The binder, an antibody Fv, covers a mixed surface on a bacterial NIPSNAP family protein: an exposed strand, the charged loop leading into it, and neighbouring helices bearing aromatic side chains. All structures and binding effects described here are computed, and none is measured.

Target: MFLELRQYTTNPGQRDNWVQFMEETIIPFQVSKGMVIVGSFRGERERPDATQDENQYVWIRRFESESERERLYKAVYQSDEWVNNIAPRIPAMLDRDKIVVTRIEPTAASVIH

Starting binder: VH: QVQLVQSGAEVKKPGSSVKVSCKASGGDSSIYFVSWVRQAPGQGLEWMGWINTDENWKNYAQKFQGRVIITADESSNTAYMELNSLKSEDTAVYYCAKQEGDGSRYRYSYNSSGMAIWGQGTMVTVSS VL: DIVLTQTPLSLPVSLGDQASISCRSSQSLVKSNGDTHLHWYLQKPGQSPKLLIYKVSNRASGVPDRFSGSGSGTDFTLKISRVEAEDLGVYFCSQESLNEPGTFGAGTKLELK

Modelled complex:
């Protein structure tokens, strides 16, 4: 069992749209295929009067094994729904150059498993 | 270290298709970001497209839109480039390439450190 | 697509000369975080391209310090402080992003007078 920590930077002004897209479309679709989403977060706003938007979004998925991850990735990312309807909407909202993915494991004190 | 090994040279007739393979091996041989570049004899380098294999998204140069298909098979650590409707102008060496660094299954990001790892090239000759 | 224009296309030199190669972009290559994804490659006859400089000014592993890159925005330069025989070949600049197709300049052939 391991977790996949995904750190994203949205395009300027697009974070609210990205969060809505994650909550209404991406997460329900991935859950429908068997993905386990253990967290979905946006960066806390540093200053209410800042001239630049906060663009940080973070989410976490759990996998029981490497073979489970491979099966679920195929079911999601090679699906017609992903390729034709979901993926084409992503570039308007997300800076793909700034995606960071890290595999992590919970420690004994972690409430996220 | 990671090495990219490409399929062998091919001779094709106009109007046919070619599919070139690019297998990653050694070290962490995962293929998260793979680019395809070609070079006609005596000419410069020409970017064809790339694939992110983890989330199956792609980007193609405008010149090749509709003729190129870039795919990958993660189970075999192999990327593919297929070029359809071949013309004599498609005679070239075809390269696959990838960045080095944060491209492991444990942590990856697009670091934009350039293409440090290149395949050996595949000569494709299109003639009648 | 972003157009990269290299000058000169041919650069005759004597060994020991300083060499300078220009790359101009049709639009700014500066990202919102200040990064610039402009790279330089050397290709010798019968070989695959070799990365020399990444992100404008960073030397790739094993590249001698006689190579240096500089520039910003749309104008970039590769310099060789003292040309050696092993430096002869064709130099290419490139740019890329996961949000846009990559492109190469047309190349600059560094050759003996």
């Amino acid at each position: 069992m391991f977790l996949e920590l995904r750190q994203y930077t949205t395009n300027p002004g697009q974070r609210d749209n990205w969060v809505q897209f994650m909550e209404e479309t991406i997460i329900p679709f991935q859950v429908s295929k068997g993905m386990v989403i253990v967290g979905s977060f946006r960066g806390e706003r540093e200053r209410p009067d800042a001239t630049q938007d906060e663009n940080q979004y973070v989410w976490i998925r759990r996998f029981e094994s490497e073979s489970e991850r491979e099966r679920l990735y195929k079911a999601v990312y090679q699906s017609d729904e992903w390729v034709n309807n979901i993926a084409p909407r992503i570039p308007a909202m997300l800076d793909r150059d700034k995606i960071v993915v890290t595999r992590i494991e919970p420690t004994a004190a972690s409430v996220i498993h | 270290q990671v090495q990219l090994v490409q399929s062998g040279a091919e001779v094709k007739k106009p109007g046919s298709s070619v599919k070139v393979s690019c297998k990653a091996s050694g070290g962490d041989s995962s293929i998260y970001f793979v680019s395809w570049v070609r070079q006609a004899p005596g000419q410069g380098l020409e970017w064809m497209g790339w694939i992110n294999t983890d989330e199956n998204w792609k980007n193609y140069a405008q010149k090749f839109q509709g003729r190129v298909i870039i795919t990958a098979d993660e189970s075999s650590n192999t990327a593919y480039m297929e070029l359809n409707s071949l013309k004599s102008e498609d005679t070239a060496v075809y390269y696959c390439a990838k960045q080095e660094g944060d491209g492991s299954r444990y942590r990856y990001s697009y670091n934009s450190s350039g293409m440090a790892i290149w395949g050996q090239g595949t000569m494709v000759t299109v003639s009648s | 697509d972003i157009v990269l224009t290299q000058t000169p296309l041919s650069l005759p030199v004597s060994l020991g000369d300083q060499a300078s190669i220009s790359c101009r972009s049709s639009q700014s290559l500066v990202k919102s975080n200040g990064d610039t994804h402009l790279h330089w490659y050397l290709q010798k006859p019968g070989q695959s391209p070799k990365l020399l400089i990444y992100k404008v000014s960073n030397r790739a592993s094993g590249v001698p310090d006689r190579f240096s890159g500089s520039g910003s925005g749309t104008d970039f330069t590769l310099k060789i402080s003292r040309v050696e025989a092993e430096d002869l070949g064709v130099y290419f600049c490139s740019q890329e992003s996961l949000n846009e197709p990559g492109t190469f300049g047309a190349g600059t052939k560094l050759e003996l007078k």

Numbering is sequential along each chain. Binder residues are marked heavy or light, and all others are the target's. Each candidate is made from the parent, the best design so far.

As a result of heavy Tyr108→Thr, light Lys31→Arg and light Ser97→His, predicted affinity decreases. Light Arg31 gains a salt bridge to target Asp97, but light His97 loses the serine's hydrogen bond to it. Heavy CDR3 also loses backbone hydrogen bonds to Val101 and Arg103, and this looser strand pairing may be the larger cost. The parent stays.

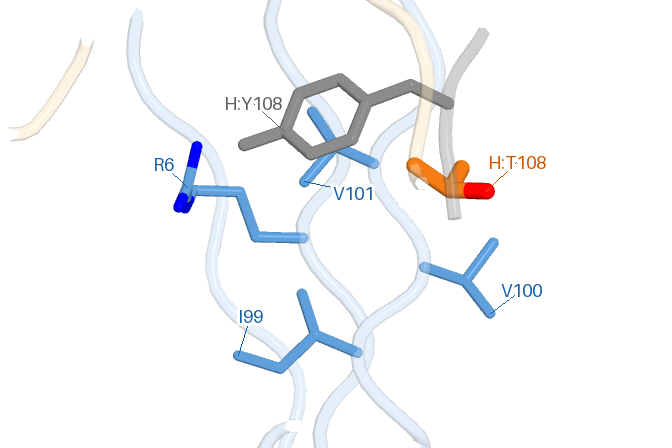
Heavy Tyr108→Thr near Ile99, Val100 and Val101, with the old side chain gray, the new one orange and target residues blue. These views use one predicted model apiece and draw its polar contacts as dashes; the text follows the consensus of the predictions, so the two can differ.

Given heavy Phe33→Leu, heavy Arg107→Thr and light Lys31→Arg, the model expects improved binding. Light Arg31 again bridges to Asp97, now with the strand pairing intact, which may explain the gain. Heavy Thr107 only grazes the strand, heavy position 33 has no steady contact before or after, and light Asn33 leaves Lys98. All three mutations carry forward.

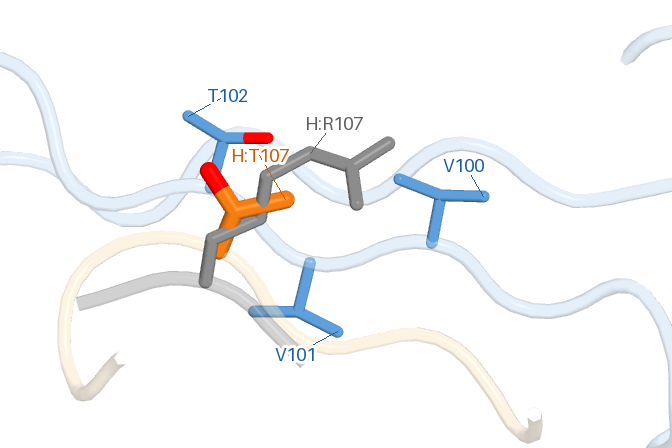
Heavy Arg107→Thr beside target Val100, Val101 and Thr102.

Summed up briefly, the prediction for heavy Glu55→Phe, heavy Tyr108→Glu and light Ser97→Val is far worse. The candidate cannot be placed reliably, so its contacts are unknown. In the parent, heavy Glu55 forms a salt bridge with Arg6 and heavy Tyr108 lies against Val101. A bulky ring at the first site or a charge at the second could be a poor match. The parent is retained.

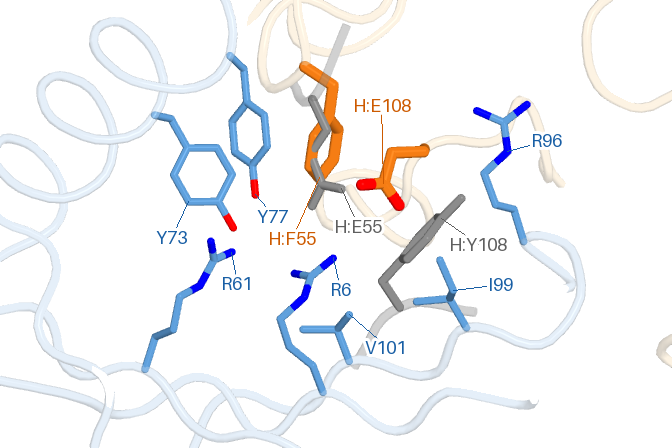
Heavy Glu55→Phe and Tyr108→Glu with target Arg6, Tyr77 and Val101.

Through heavy Asn52→Ile, Asp54→Lys and Thr107→Arg, the binder's modelled affinity rises. The restored heavy Arg107 hydrogen-bonds to Thr102, while heavy Ile52 makes no steady contact. Heavy Lys54 stays against Tyr73 but replaces a salt bridge to Arg69 with a like-charge approach. Heavy Glu74 in the framework now pairs with Arg69, despite nearing Glu66, and heavy Trp57 reaches Ile90, which may compensate. This candidate becomes the parent.

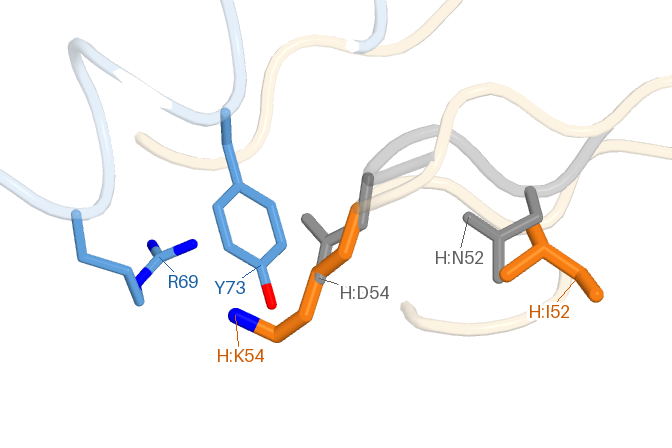
Heavy Asp54→Lys and Asn52→Ile with target Arg69 and Tyr73.

As a result of heavy Glu55→Phe, light Arg31→Ile and light Asn33→Asp, computed affinity drops sharply. No dependable binding arrangement emerges. The parent has heavy Glu55 against Arg6 and Tyr77, light Arg31 brushing Asp95 and Asp97, and light Asn33 against Lys98. The phenylalanine is again suspect, though adding an acid near the loop's aspartates could also hurt. Nothing is kept.

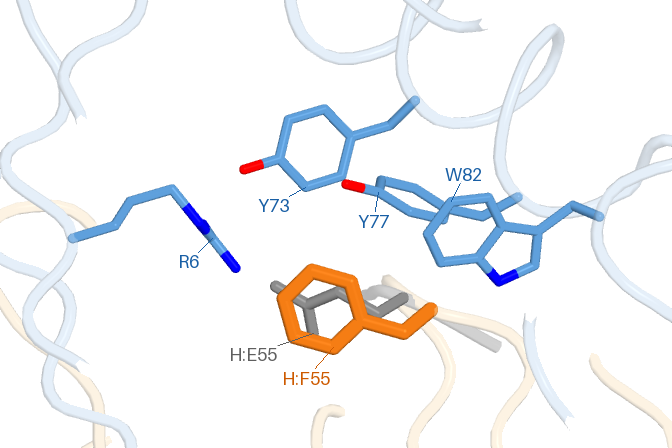
Heavy Glu55→Phe among target Arg6, Tyr73, Tyr77 and Trp82.

Given heavy Tyr106→Arg, Arg107→Leu and Ser109→Gly, expected binding is essentially unaltered. Heavy Arg106 keeps the backbone hydrogen bond to Arg103, which needs no particular side chain. The bond to Thr102, the close contact with Val100 and the hold of heavy Tyr110 on Ile99 all go, suggesting that this stretch has some slack. The parent stands.

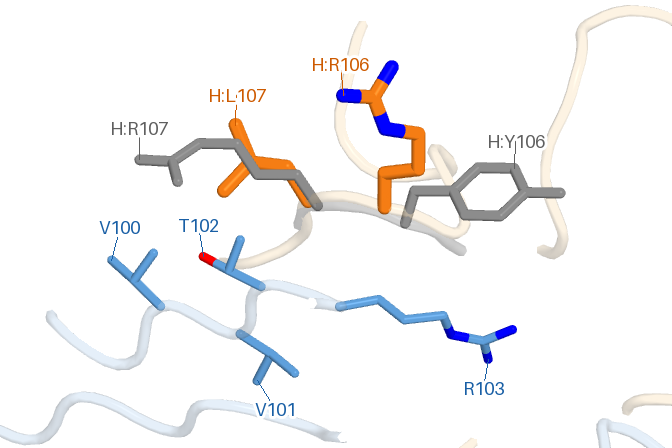
Heavy Tyr106→Arg and Arg107→Leu along target Val100 to Arg103.

In a word, the prediction for heavy Glu55→Gln with light Arg31→Gln is neutral. Heavy Gln55 gives up the Arg6 salt bridge but still rests on Tyr77 and bonds through its backbone to Trp82, so shape and polarity may matter more here than charge. Light Gln31 has no steady contact, while light Asn33 gains a hydrogen bond to Asp95. Neither mutation is adopted.

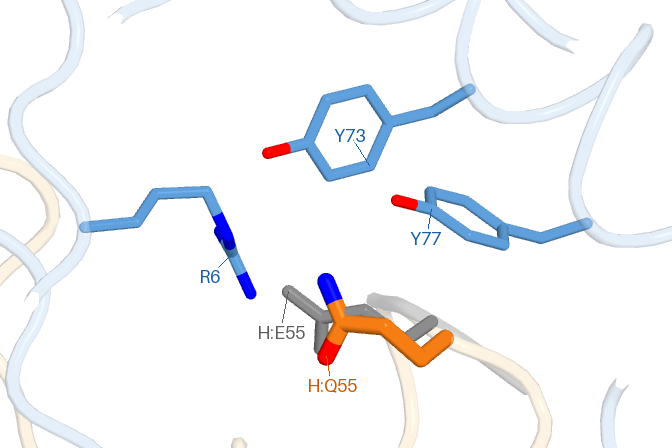
Heavy Glu55→Gln near target Arg6, Tyr73 and Tyr77.

Heavy Trp57→Lys and light Leu98→Gly modify the binder next, and its predicted affinity falls steeply. The model finds no trustworthy placement. In the parent, heavy Trp57 contacts Trp82, Ile90, Arg96 and Ile99, and light Leu98 leans on Arg96 while its backbone bonds to the loop. Putting a charge into a largely hydrophobic patch and removing the leucine side chain could both contribute. The parent stays.

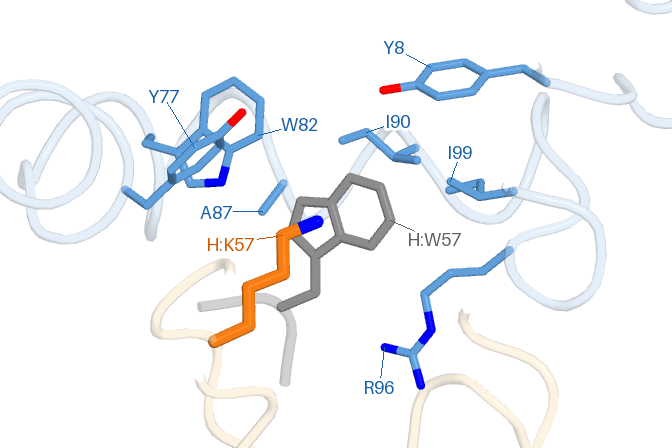
Heavy Trp57→Lys among target Trp82, Ile90, Arg96 and Ile99.

As a result of heavy Val34→Leu and light Asn99→Gly, predicted affinity increases. Heavy position 34 has no steady target contact in either form, and light position 99 goes from skimming the loop to skimming only Arg96. Backbone hydrogen bonds from heavy Tyr110 to Ile99 and from light Leu98 to Asp97 disappear, so the contacts do not explain the gain. Both mutations carry forward.

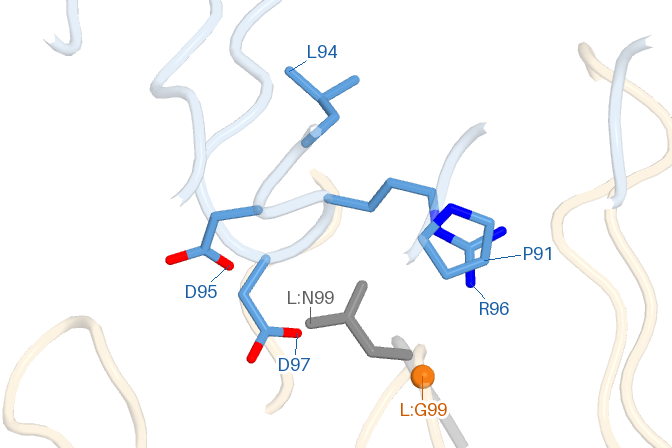
Light Asn99→Gly near target Pro91, Asp95, Arg96 and Asp97.

Given heavy Asn56→Glu, Tyr108→Thr and Ser109→Leu, the model expects greatly diminished binding. How this candidate sits on the target is uncertain. In the parent, heavy Asn56 rests on Tyr77 and hydrogen-bonds to its backbone, heavy Tyr108 pairs with Val101, and heavy Ser109 touches Val100. The mutations may disturb the helix and strand contacts at once, and none is kept.

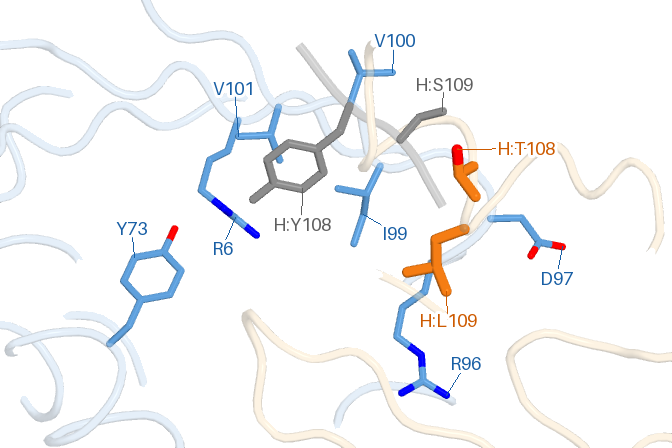
Heavy Tyr108→Thr and Ser109→Leu, laid onto the parent's pose, near target Ile99, Val100 and Val101.

For heavy Trp57→Gln and Tyr110→Trp, the prediction is, in short, much worse. Heavy Gln57 hydrogen-bonds to Arg96 but abandons Trp82, Ile90 and Ile99. Heavy Trp110 keeps Ile99 and adds Arg96, while heavy Asn111 loses its backbone bond to Asp97. Uncovering the hydrophobic patch is a plausible cause, though the two mutations are not separated. Both are dropped.

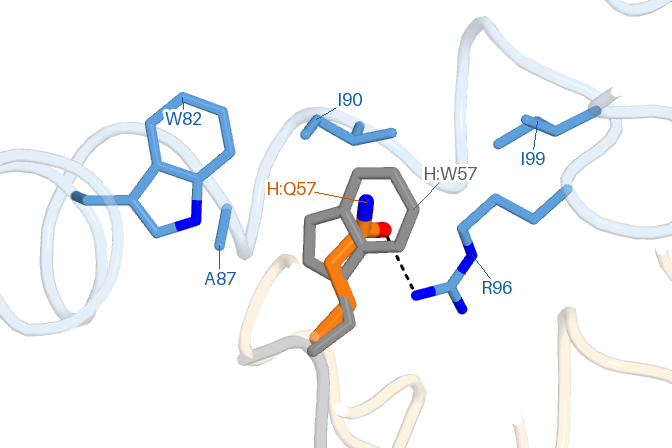
Heavy Trp57→Gln with target Trp82, Ile90, Arg96 and Ile99.

Through heavy Trp57→Ile and light His37→Lys, modelled affinity rises. Heavy Ile57 keeps Trp82 and Ile90 covered and adds Pro91, while leaving Arg96 and Ile99. Arg96 now lies against heavy Leu33, Trp50 and Ile52. Light Lys37, although close to the like-charged Arg96, forms a salt bridge with Asp97, which the histidine only brushes. These gains appear to outweigh the loss of the heavy Lys54 contact with Tyr73 and the heavy Asn111 backbone bond to Asp97. This candidate becomes the parent.

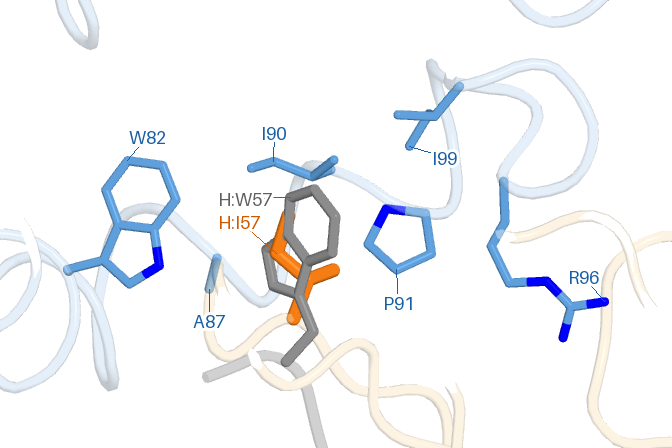
Heavy Trp57→Ile with target Trp82, Ile90, Pro91 and Arg96.

As a result of heavy Leu33→Asp, Glu55→Phe and Tyr110→Met, predicted affinity decreases sharply. The complex is too uncertain to read. In the parent, heavy Leu33 and Tyr110 both press on Arg96, and heavy Glu55 sits against Arg6 and Tyr77. The phenylalanine may again fit poorly, but the changes around Arg96 could share the blame. The parent is retained.

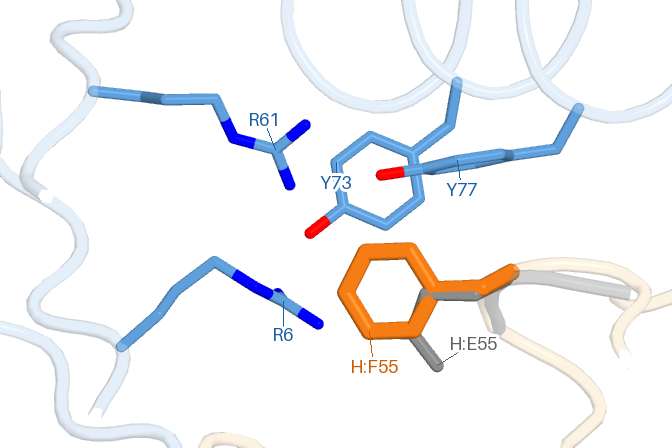
Heavy Glu55→Phe, laid onto the parent's pose, among target Arg6, Arg61, Tyr73 and Tyr77.

Given heavy Asn111→Met and light Ser32→Arg, expected binding is about the same. Heavy Met111 rests on Asp97 as the asparagine does, and light position 32 trades a faint contact with Asp53 for faint ones with Pro12, Thr51 and Gln52. Heavy Lys54 returns to Tyr73 without evident benefit. Neither mutation is adopted.

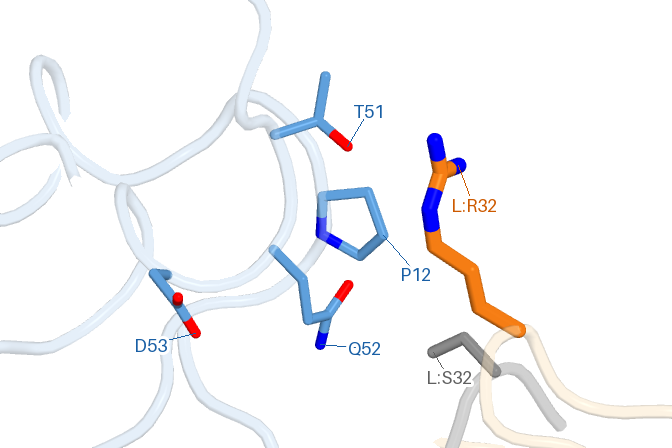
Light Ser32→Arg near target Pro12, Thr51, Gln52 and Asp53.

The best design overall carries heavy Phe33→Leu, Val34→Leu, Asn52→Ile, Asp54→Lys and Trp57→Ile, with light Lys31→Arg, His37→Lys and Asn99→Gly. It is predicted to bind far better than the starting binder, and its interface is modelled with confidence.

Final binder: VH: QVQLVQSGAEVKKPGSSVKVSCKASGGDSSIYLLSWVRQAPGQGLEWMGWIITKENIKNYAQKFQGRVIITADESSNTAYMELNSLKSEDTAVYYCAKQEGDGSRYRYSYNSSGMAIWGQGTMVTVSS VL: DIVLTQTPLSLPVSLGDQASISCRSSQSLVRSNGDTKLHWYLQKPGQSPKLLIYKVSNRASGVPDRFSGSGSGTDFTLKISRVEAEDLGVYFCSQESLGEPGTFGAGTKLELK

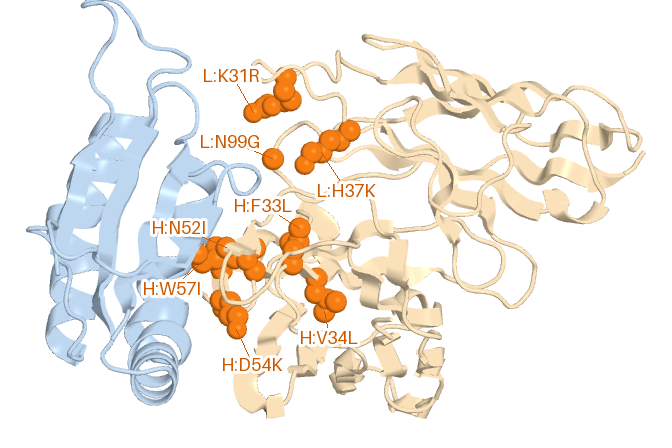
The final complex, with the target pale blue, the binder pale orange and side chains that differ from the start as orange spheres.

The predictions favor a binder that holds the target's strand, helices and charged loop together. Along the strand, they favor backbone pairing from heavy positions 106 and 108 to Arg103 and Val101, with tyrosine kept at heavy 108 and more freedom at heavy 106, 107 and 109. Against the helices, they favor a hydrophobic residue at heavy 57 to cover Trp82 and Ile90, glutamate or glutamine at heavy 55, and probably asparagine at heavy 56 beside Tyr77. At the loop, the best model surrounds Arg96 with aliphatic and aromatic side chains at heavy 33, 50, 52 and 110, pairs it with light Glu96, and offers light Lys37 to Asp97. The changes to avoid are phenylalanine at heavy 55, lysine or glutamine at heavy 57, and threonine or glutamate at heavy 108. Every candidate bearing one is predicted to bind worse, although none of these mutations is tested alone.